The target is a THUMP domain-containing protein from Leptotrichia sp. oral taxon 215.

Target sequence: MILLGRKNNIIKNRGFQMCLEEIESYLKDKYHLNSLLIKKKELILIIEGDGNNIRKDRALNDLKIKFSSYKIPDKIEIIKRFERTVTGKIKIKV

Starting antibody Fv, with the heavy (HC) and light (LC) chains each numbered sequentially: VH: EVQLVESGGGLVQPGKSLKLSCEASGFTFSDNVMHWVRQAPGRGLESVAYISGDSRDIKYADAVKGRFTVSRDNAKNLLFLQMNILKSEDTAMYYCARYDAGIYYWGQGTMVTVSS VL: DIQMTQSPSSLPASLGDRVTINCQASQDISDAFNWYQQKPGKAPKLLIYYATELIDGVPSRFSGSGSGRDSSFTISSLESEDIGSYYCQQGYIPLLTFGPGTKLEIK

Folding the sequences together gives this model.
Amino acid sequence: MILLGRKNNIIKNRGFQMCLEEIESYLKDKYHLNSLLIKKKELILIIEGDGNNIRKDRALNDLKIKFSSYKIPDKIEIIKRFERTVTGKIKIKV
Amino acid sequence: EVQLVESGGGLVQPGKSLKLSCEASGFTFSDNVMHWVRQAPGRGLESVAYISGDSRDIKYADAVKGRFTVSRDNAKNLLFLQMNILKSEDTAMYYCARYDAGIYYWGQGTMVTVSS
Amino acid sequence: DIQMTQSPSSLPASLGDRVTINCQASQDISDAFNWYQQKPGKAPKLLIYYATELIDGVPSRFSGSGSGRDSSFTISSLESEDIGSYYCQQGYIPLLTFGPGTKLEIK
Repeated sequence: MILLGRKNNIIKNRGFQMCLEEIESYLKDKYHLNSLLIKKKELILIIEGDGNNIRKDRALNDLKIKFSSYKIPDKIEIIKRFERTVTGKIKIKV
Repeated sequence: EVQLVESGGGLVQPGKSLKLSCEASGFTFSDNVMHWVRQAPGRGLESVAYISGDSRDIKYADAVKGRFTVSRDNAKNLLFLQMNILKSEDTAMYYCARYDAGIYYWGQGTMVTVSS
Repeated sequence: DIQMTQSPSSLPASLGDRVTINCQASQDISDAFNWYQQKPGKAPKLLIYYATELIDGVPSRFSGSGSGRDSSFTISSLESEDIGSYYCQQGYIPLLTFGPGTKLEIK
């Protein structure tokens, strides 16, 4: 299933409520990284990249220090490019 | 301009209590993790405590667990360190520090002397 | 917890010398090594973060390198104002952990 955007940015992780957009916006604003945070069984952060490993690594390190531990992703995935709608929203393949 | 100003240090007797404060300005305090770091005279730097912006992630150095409590008042831009059951080995300059994206900003420190 | 070690503990050197201080972490911390200078009676001053990134206003004679478990800090030509203590610090996980320090002295 392809998601054309996200209806619910507030999820519960490790017993605490968190906002998925908080992490995504931080990475965009501070590190110029496009990302999508998804809660399934695990908290998965998907980062759009083409091999800029230094910026990605420093951004991920910053997350671990800046945010409370319950907000830290369980897995990190790299995708070359997100598919987007004509309105610019990221499509999520389910 | 980022400013961090520690206060509340002084001379105290062993077994007594003291509360340190750090007043922050020039950044959004509630978005930032904060640290207490100390340095005994002639010694190296030693972490004391860490507190996340929402106070939900707190850590202490082993030497102070059970005796010290870190807290914050985000409405007043204040960081605190409640120090109980003080020992002579707690004598040190105490700094607060702010982390932002790989960079640590430090206050001037406040001196705590624990002596009979 | 991540333990940090430093060598040497004391470093006598002459003006104009190339000076190198080494730091080791107890585990891989990628490039999350920070380097501080501290003058007597002053707060620590951050010089280098992420092993190689020079803080604005720090003279270019200071440099850093390394990743994984090892980082090095170098002063290319020692000046009298560089005397003081130098600390490495891991920037990888809370709590902050510092090396024991290196005292740099003119011999």

All structures and binding outcomes here are predictions from a modelled interface, not measurements.

The first candidate carries LC Y50->K, replacing a CDR-L2 tyrosine that rests against target R58 and hydrogen-bonds to its backbone. The predicted effect is strongly negative. No reliable bound arrangement emerges, probably because lysine removes the ring and puts a positive charge beside an arginine.

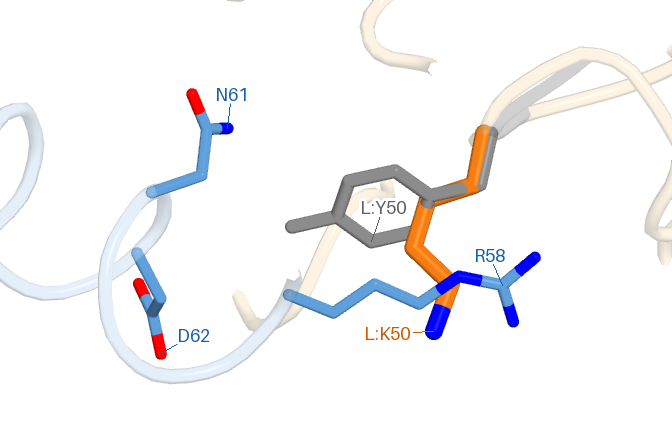
LC Y50->K overlaid on the parent's pose, with the old side chain gray, the new one orange and target R58, N61 and D62 blue. Each close-up shows one of several predicted models, with close polar atoms joined by dashes; the description keeps to bonds found in a majority of the models.

Next come HC Y99->D, HC D100->N, LC Y50->A and LC G91->Q. In CDR-H3, Y99 hydrogen-bonds to target D62 and lies against I65, while D100 pairs with target K30. LC Y50 covers target R58, and the LC G91 backbone bonds to target N61. The modelled interface deteriorates sharply, leaving no credible complex. Losing both rings and a salt bridge could explain this, but the effects cannot be separated.

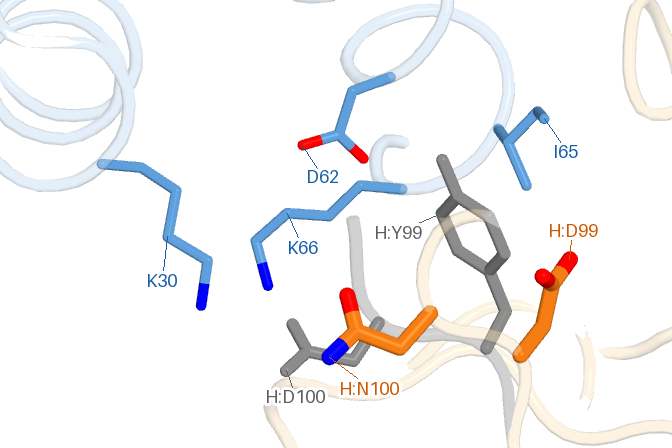
HC Y99->D and D100->N on the parent's pose, near target K30, D62, I65 and K66.

LC G91->L alone changes the CDR-L3 glycine whose backbone bonds to target N61. The predicted effect is positive, and this candidate becomes the parent. Leucine keeps that bond and adds no steady contact, so the contacts do not explain the gain.

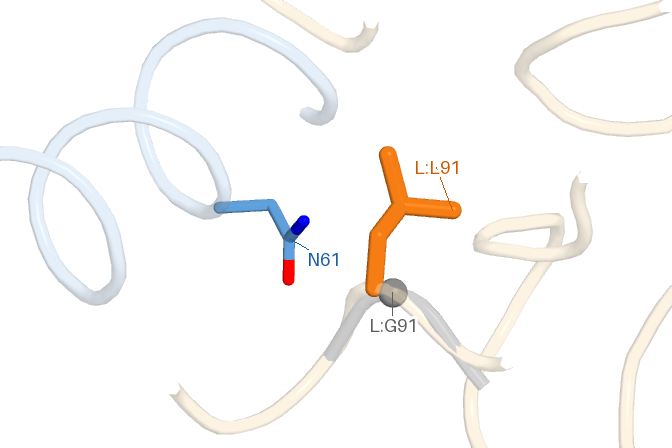
LC G91->L beside target N61.

In the same loop, LC I93->T replaces an isoleucine that only grazes target I65. The modelled interface improves, and the mutation is carried forward. Threonine is just as peripheral, but HC Y50 regains a hydrogen bond to the target I65 backbone while LC Y50 loses its bond to the target R58 backbone. The benefit may be indirect.

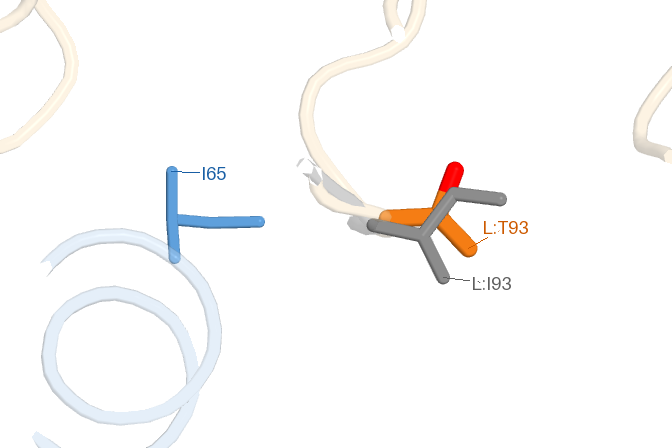
LC I93->T beside target I65.

Another candidate combines HC D54->R with LC Y50->H, E53->N and Y92->M. HC D54, in CDR-H2, hydrogen-bonds to target S68 and Y70 and pairs with K71. LC Y50 contacts target R58 and N61, LC E53 forms a salt bridge with R58, and the LC Y92 backbone bonds to target K64. The predicted effect is heavily negative, and the antibody cannot be placed reliably. Charge is a plausible cause, since acids facing basic target residues disappear and one becomes basic itself.

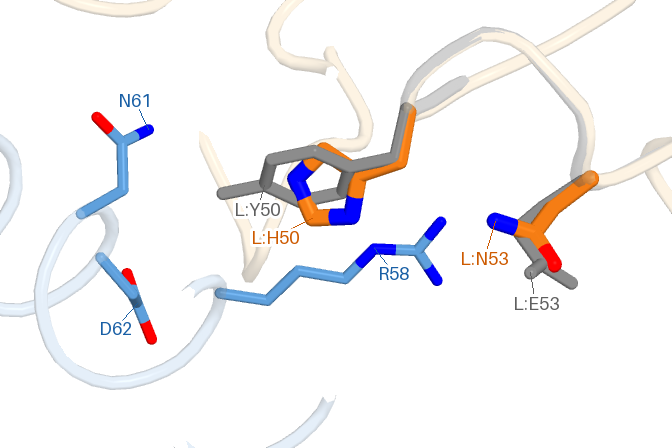
LC Y50->H and E53->N on the parent's pose, near target R58, N61 and D62.

HC S52->A and R56->K arrive together with LC T52->S and the reversion LC L91->G. HC S52 hydrogen-bonds to target S68, and HC R56 lies across target F16 and Y70, bonding to the latter. LC T52 skims target R58, and LC L91 has the backbone bond to target N61. The modelled interface improves, making this the parent. HC A52 and K56 keep the packing without those hydrogen bonds, and LC G91 still bonds to N61. The HC D57 backbone gains a bond to target S68, and LC Y50 recovers its bond to the R58 backbone. CDR-H2 may sit better, though no single mutation can be credited.

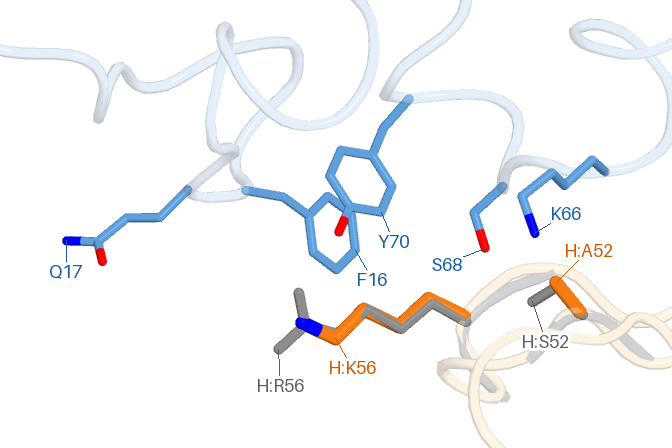
HC R56->K and S52->A with target F16, S68 and Y70.

The next set is HC K56->V, HC Y99->H, LC E53->D and LC P94->Y. HC K56 rests on target F16 and Y70, and HC Y99 spans target D62, I65 and K66. LC E53 pairs with target R58, while LC P94 brushes target K64 and I65. Here the modelled interface deteriorates badly. Valine keeps its packing, aspartate keeps the salt bridge, and the new tyrosine bonds to the target F67 backbone. HC H99, however, touches only I65, a loss that may outweigh the additions.

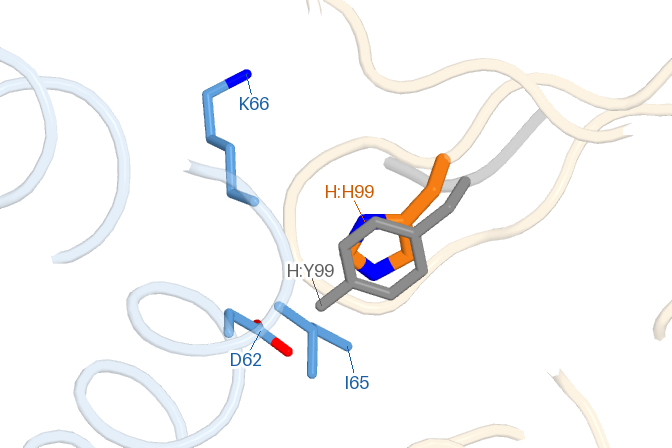
HC Y99->H with target D62, I65 and K66.

LC A32->F enlarges a CDR-L1 residue that hardly reaches target N61. The predicted effect is neutral, so the parent stays. The ring settles against target R58 and N61, but LC Y50 loses its hydrogen bonds to both, suggesting an even trade.

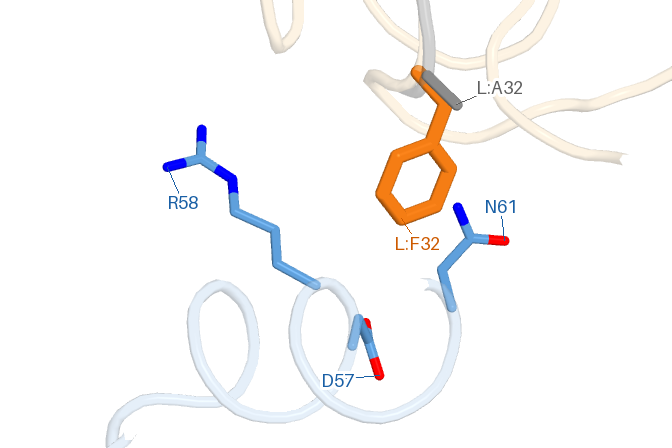
LC A32->F with target D57, R58 and N61.

HC D31->Q, K56->S and Y99->H are then combined with LC E53->Y. The HC D31 backbone bonds to target K66, HC K56 covers target F16 and Y70, HC Y99 bonds to target D62, and LC E53 pairs with target R58. The predicted effect is very negative, with no dependable complex. Weakening several separate patches at once is the likely reason.

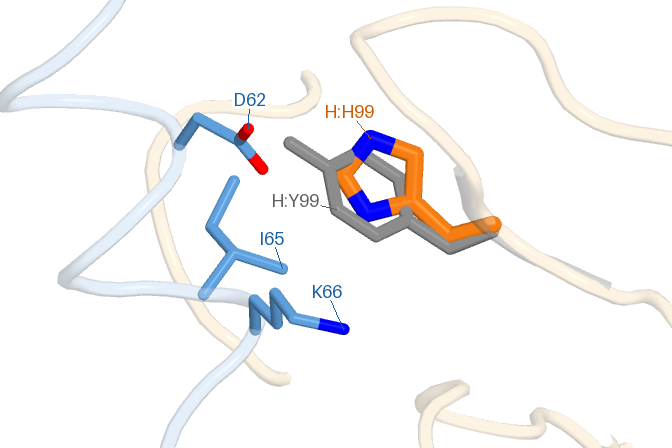
HC Y99->H on the parent's pose, near target D62, I65 and K66.

In the following candidate, HC A52->S, D57->E and Y99->H accompany LC G91->A. HC A52 and D57 sit against target S68, with D57 also bonding to the target S69 backbone. HC Y99 spans target D62, I65 and K66, and LC G91 bonds to target N61. The modelled interface deteriorates greatly. Histidine loses the D62 hydrogen bond and the K66 contact, and glutamate leaves S68 for S69 alone. The salt bridge between HC D54 and target K71 also goes, so both heavy-chain loops may fit less well.

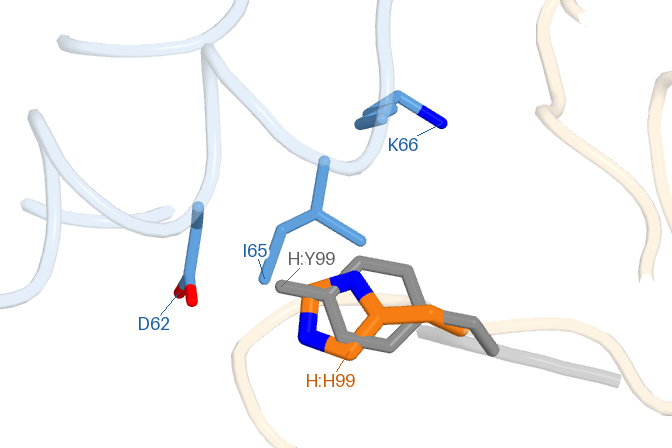
HC Y99->H beside target D62, I65 and K66.

HC A52->S and K56->R restore the original residues facing target S68, F16 and Y70, alongside LC G91->A and L95->Q. LC G91 bonds to target N61, whereas LC L95 has no lasting contact. The predicted effect is negative. Serine and arginine recover their hydrogen bonds, but HC Y50 loses its bond to target I65, HC D54 its bridge to target K71, and HC D57 its backbone bond to S68. The local gains seem to come at their neighbours' expense.

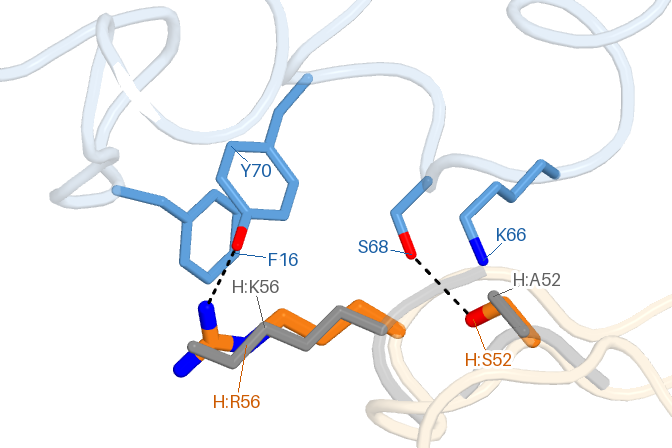
HC K56->R and A52->S with target F16, S68 and Y70.

Next, HC D57->Y joins LC D31->Y, E53->Y and T93->S. HC D57 holds target S68 and S69, both LC acids pair with target R58, and LC T93 grazes target I65. A large negative effect is predicted, and no trustworthy binding mode appears. Stripping R58 of its charge partners probably contributes, as might the extra bulk.

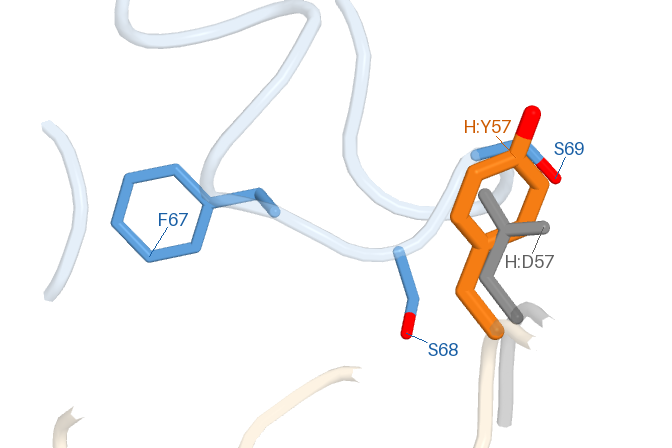
HC D57->Y on the parent's pose, near target F67, S68 and S69.

HC V33->S, Y50->N and D54->W come with LC S52->F. HC V33 leans on target K66, HC Y50 bonds to the target I65 backbone, HC D54 engages target S68, Y70 and K71, and LC S52 skims target R58. The modelled interface deteriorates severely. Serine picks up a bond to the I65 backbone, but asparagine and tryptophan make no stable contact, and phenylalanine stays marginal. Losing the aspartate's polar network is a likely contributor.

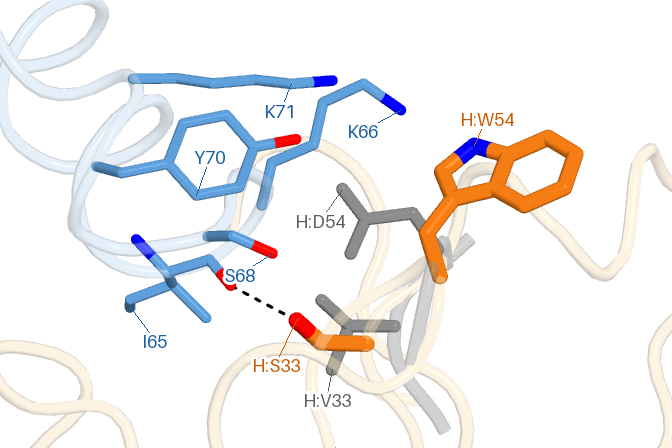
HC D54->W and V33->S with target I65, K66, S68, Y70 and K71.

Then come HC F29->D, A52->S and G102->P with LC G91->A. HC F29 and G102 have no steady partner on the target, HC A52 touches target S68, and LC G91 bonds to target N61. The predicted effect is negative. Aspartate and proline do not engage the target either. Despite some new contacts elsewhere, HC Y99 leaves target K66 and LC Y50 loses bonds to target R58 and N61, perhaps through altered loop shapes.

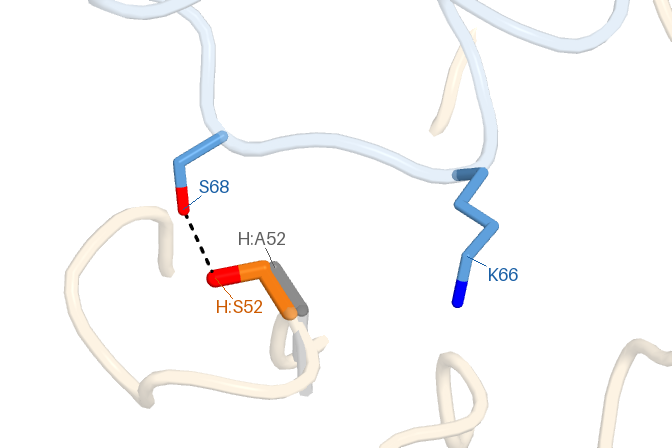
HC A52->S with target K66 and S68.

HC Y99->L changes only the tyrosine that hydrogen-bonds to target D62 and lies against D62, I65 and K66. The modelled interface deteriorates sharply. Leucine retains just I65, which suggests that hydrophobicity alone is not enough here.

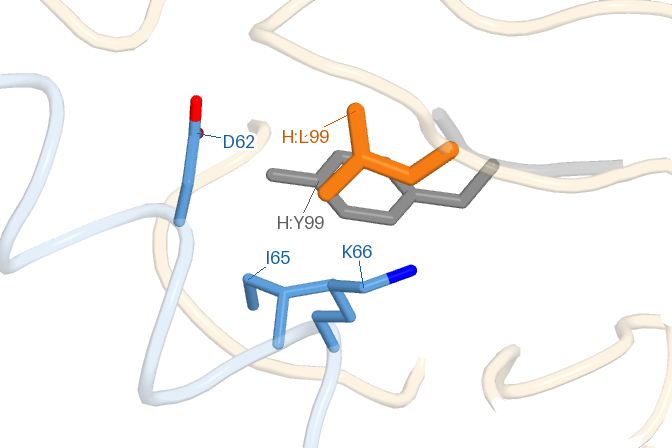
HC Y99->L with target D62, I65 and K66.

HC Y99->F removes just the hydroxyl from that tyrosine, the hydrogen-bond partner of target D62. The predicted effect is negative, though less so than with leucine. The ring still meets target D62 and I65, but its hydrogen bond and its contact with target K66 are gone. New bonds to D62 from HC G102 and LC Y50 do not make up the difference. Both ring and hydroxyl appear to matter.

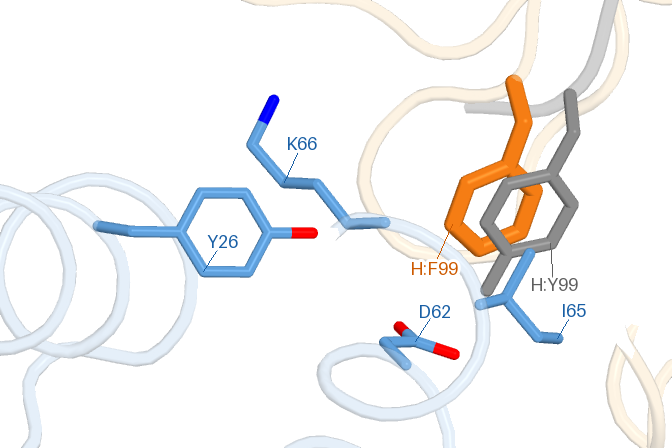
HC Y99->F with target Y26, D62, I65 and K66.

HC A52->S and D57->T are paired with LC S30->G and T93->E. Both HC residues touch target S68, and D57 also bonds to the target S69 backbone. LC S30 has no regular contact, and LC T93 brushes target I65. The modelled interface is essentially unchanged, and the parent is kept. Serine bonds to S68, threonine preserves the S68 packing and the S69 bond, and the LC changes stay peripheral. Compact polar character may matter more than charge at HC 57.

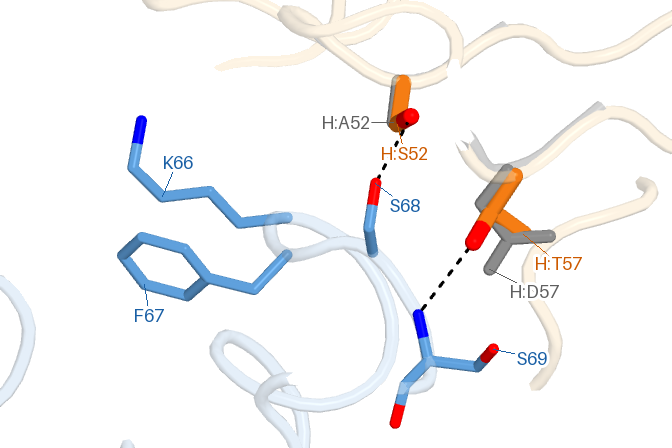
HC D57->T and A52->S with target K66, F67, S68 and S69.

The best design overall carries HC S52->A, HC R56->K, LC T52->S and LC I93->T, with LC 91 back at glycine. Its modelled interface is confidently placed and greatly improved over the start.

Final sequence: VH: EVQLVESGGGLVQPGKSLKLSCEASGFTFSDNVMHWVRQAPGRGLESVAYIAGDSKDIKYADAVKGRFTVSRDNAKNLLFLQMNILKSEDTAMYYCARYDAGIYYWGQGTMVTVSS VL: DIQMTQSPSSLPASLGDRVTINCQASQDISDAFNWYQQKPGKAPKLLIYYASELIDGVPSRFSGSGSGRDSSFTISSLESEDIGSYYCQQGYTPLLTFGPGTKLEIK

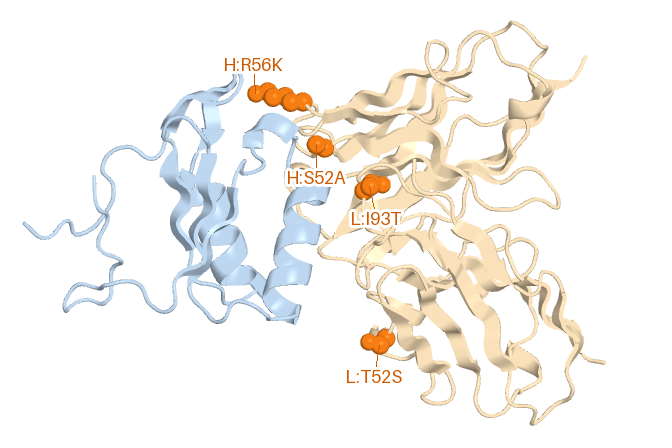
The final complex, with the target pale blue, the binder pale orange and side chains that differ from the start as orange spheres.

Against this target, the predictions favor tyrosine at HC 99, where it can hydrogen-bond to target D62 while covering I65 and K66. Around target R58 they favor another tyrosine, LC Y50, flanked by the acids LC D31 and E53. Single mutations support the tyrosines, whereas the evidence for the acids comes from combined changes.

With the same caveat, the target stretch from S68 to K71 suits aspartate at HC 54, a small residue at HC 52 and a short polar one at HC 57. Lysine at HC 56 supplies packing against target F16 and Y70, and HC D100 balances target K30. At the edge, threonine is preferred to isoleucine at LC 93, and LC 91 accommodates glycine or leucine, both bonding through the backbone.

The predictions argue against replacing HC Y99, putting positive charge beside target R58, or trading the interface acids for bulky or basic residues. An added contact is also worth little if it displaces those already in place.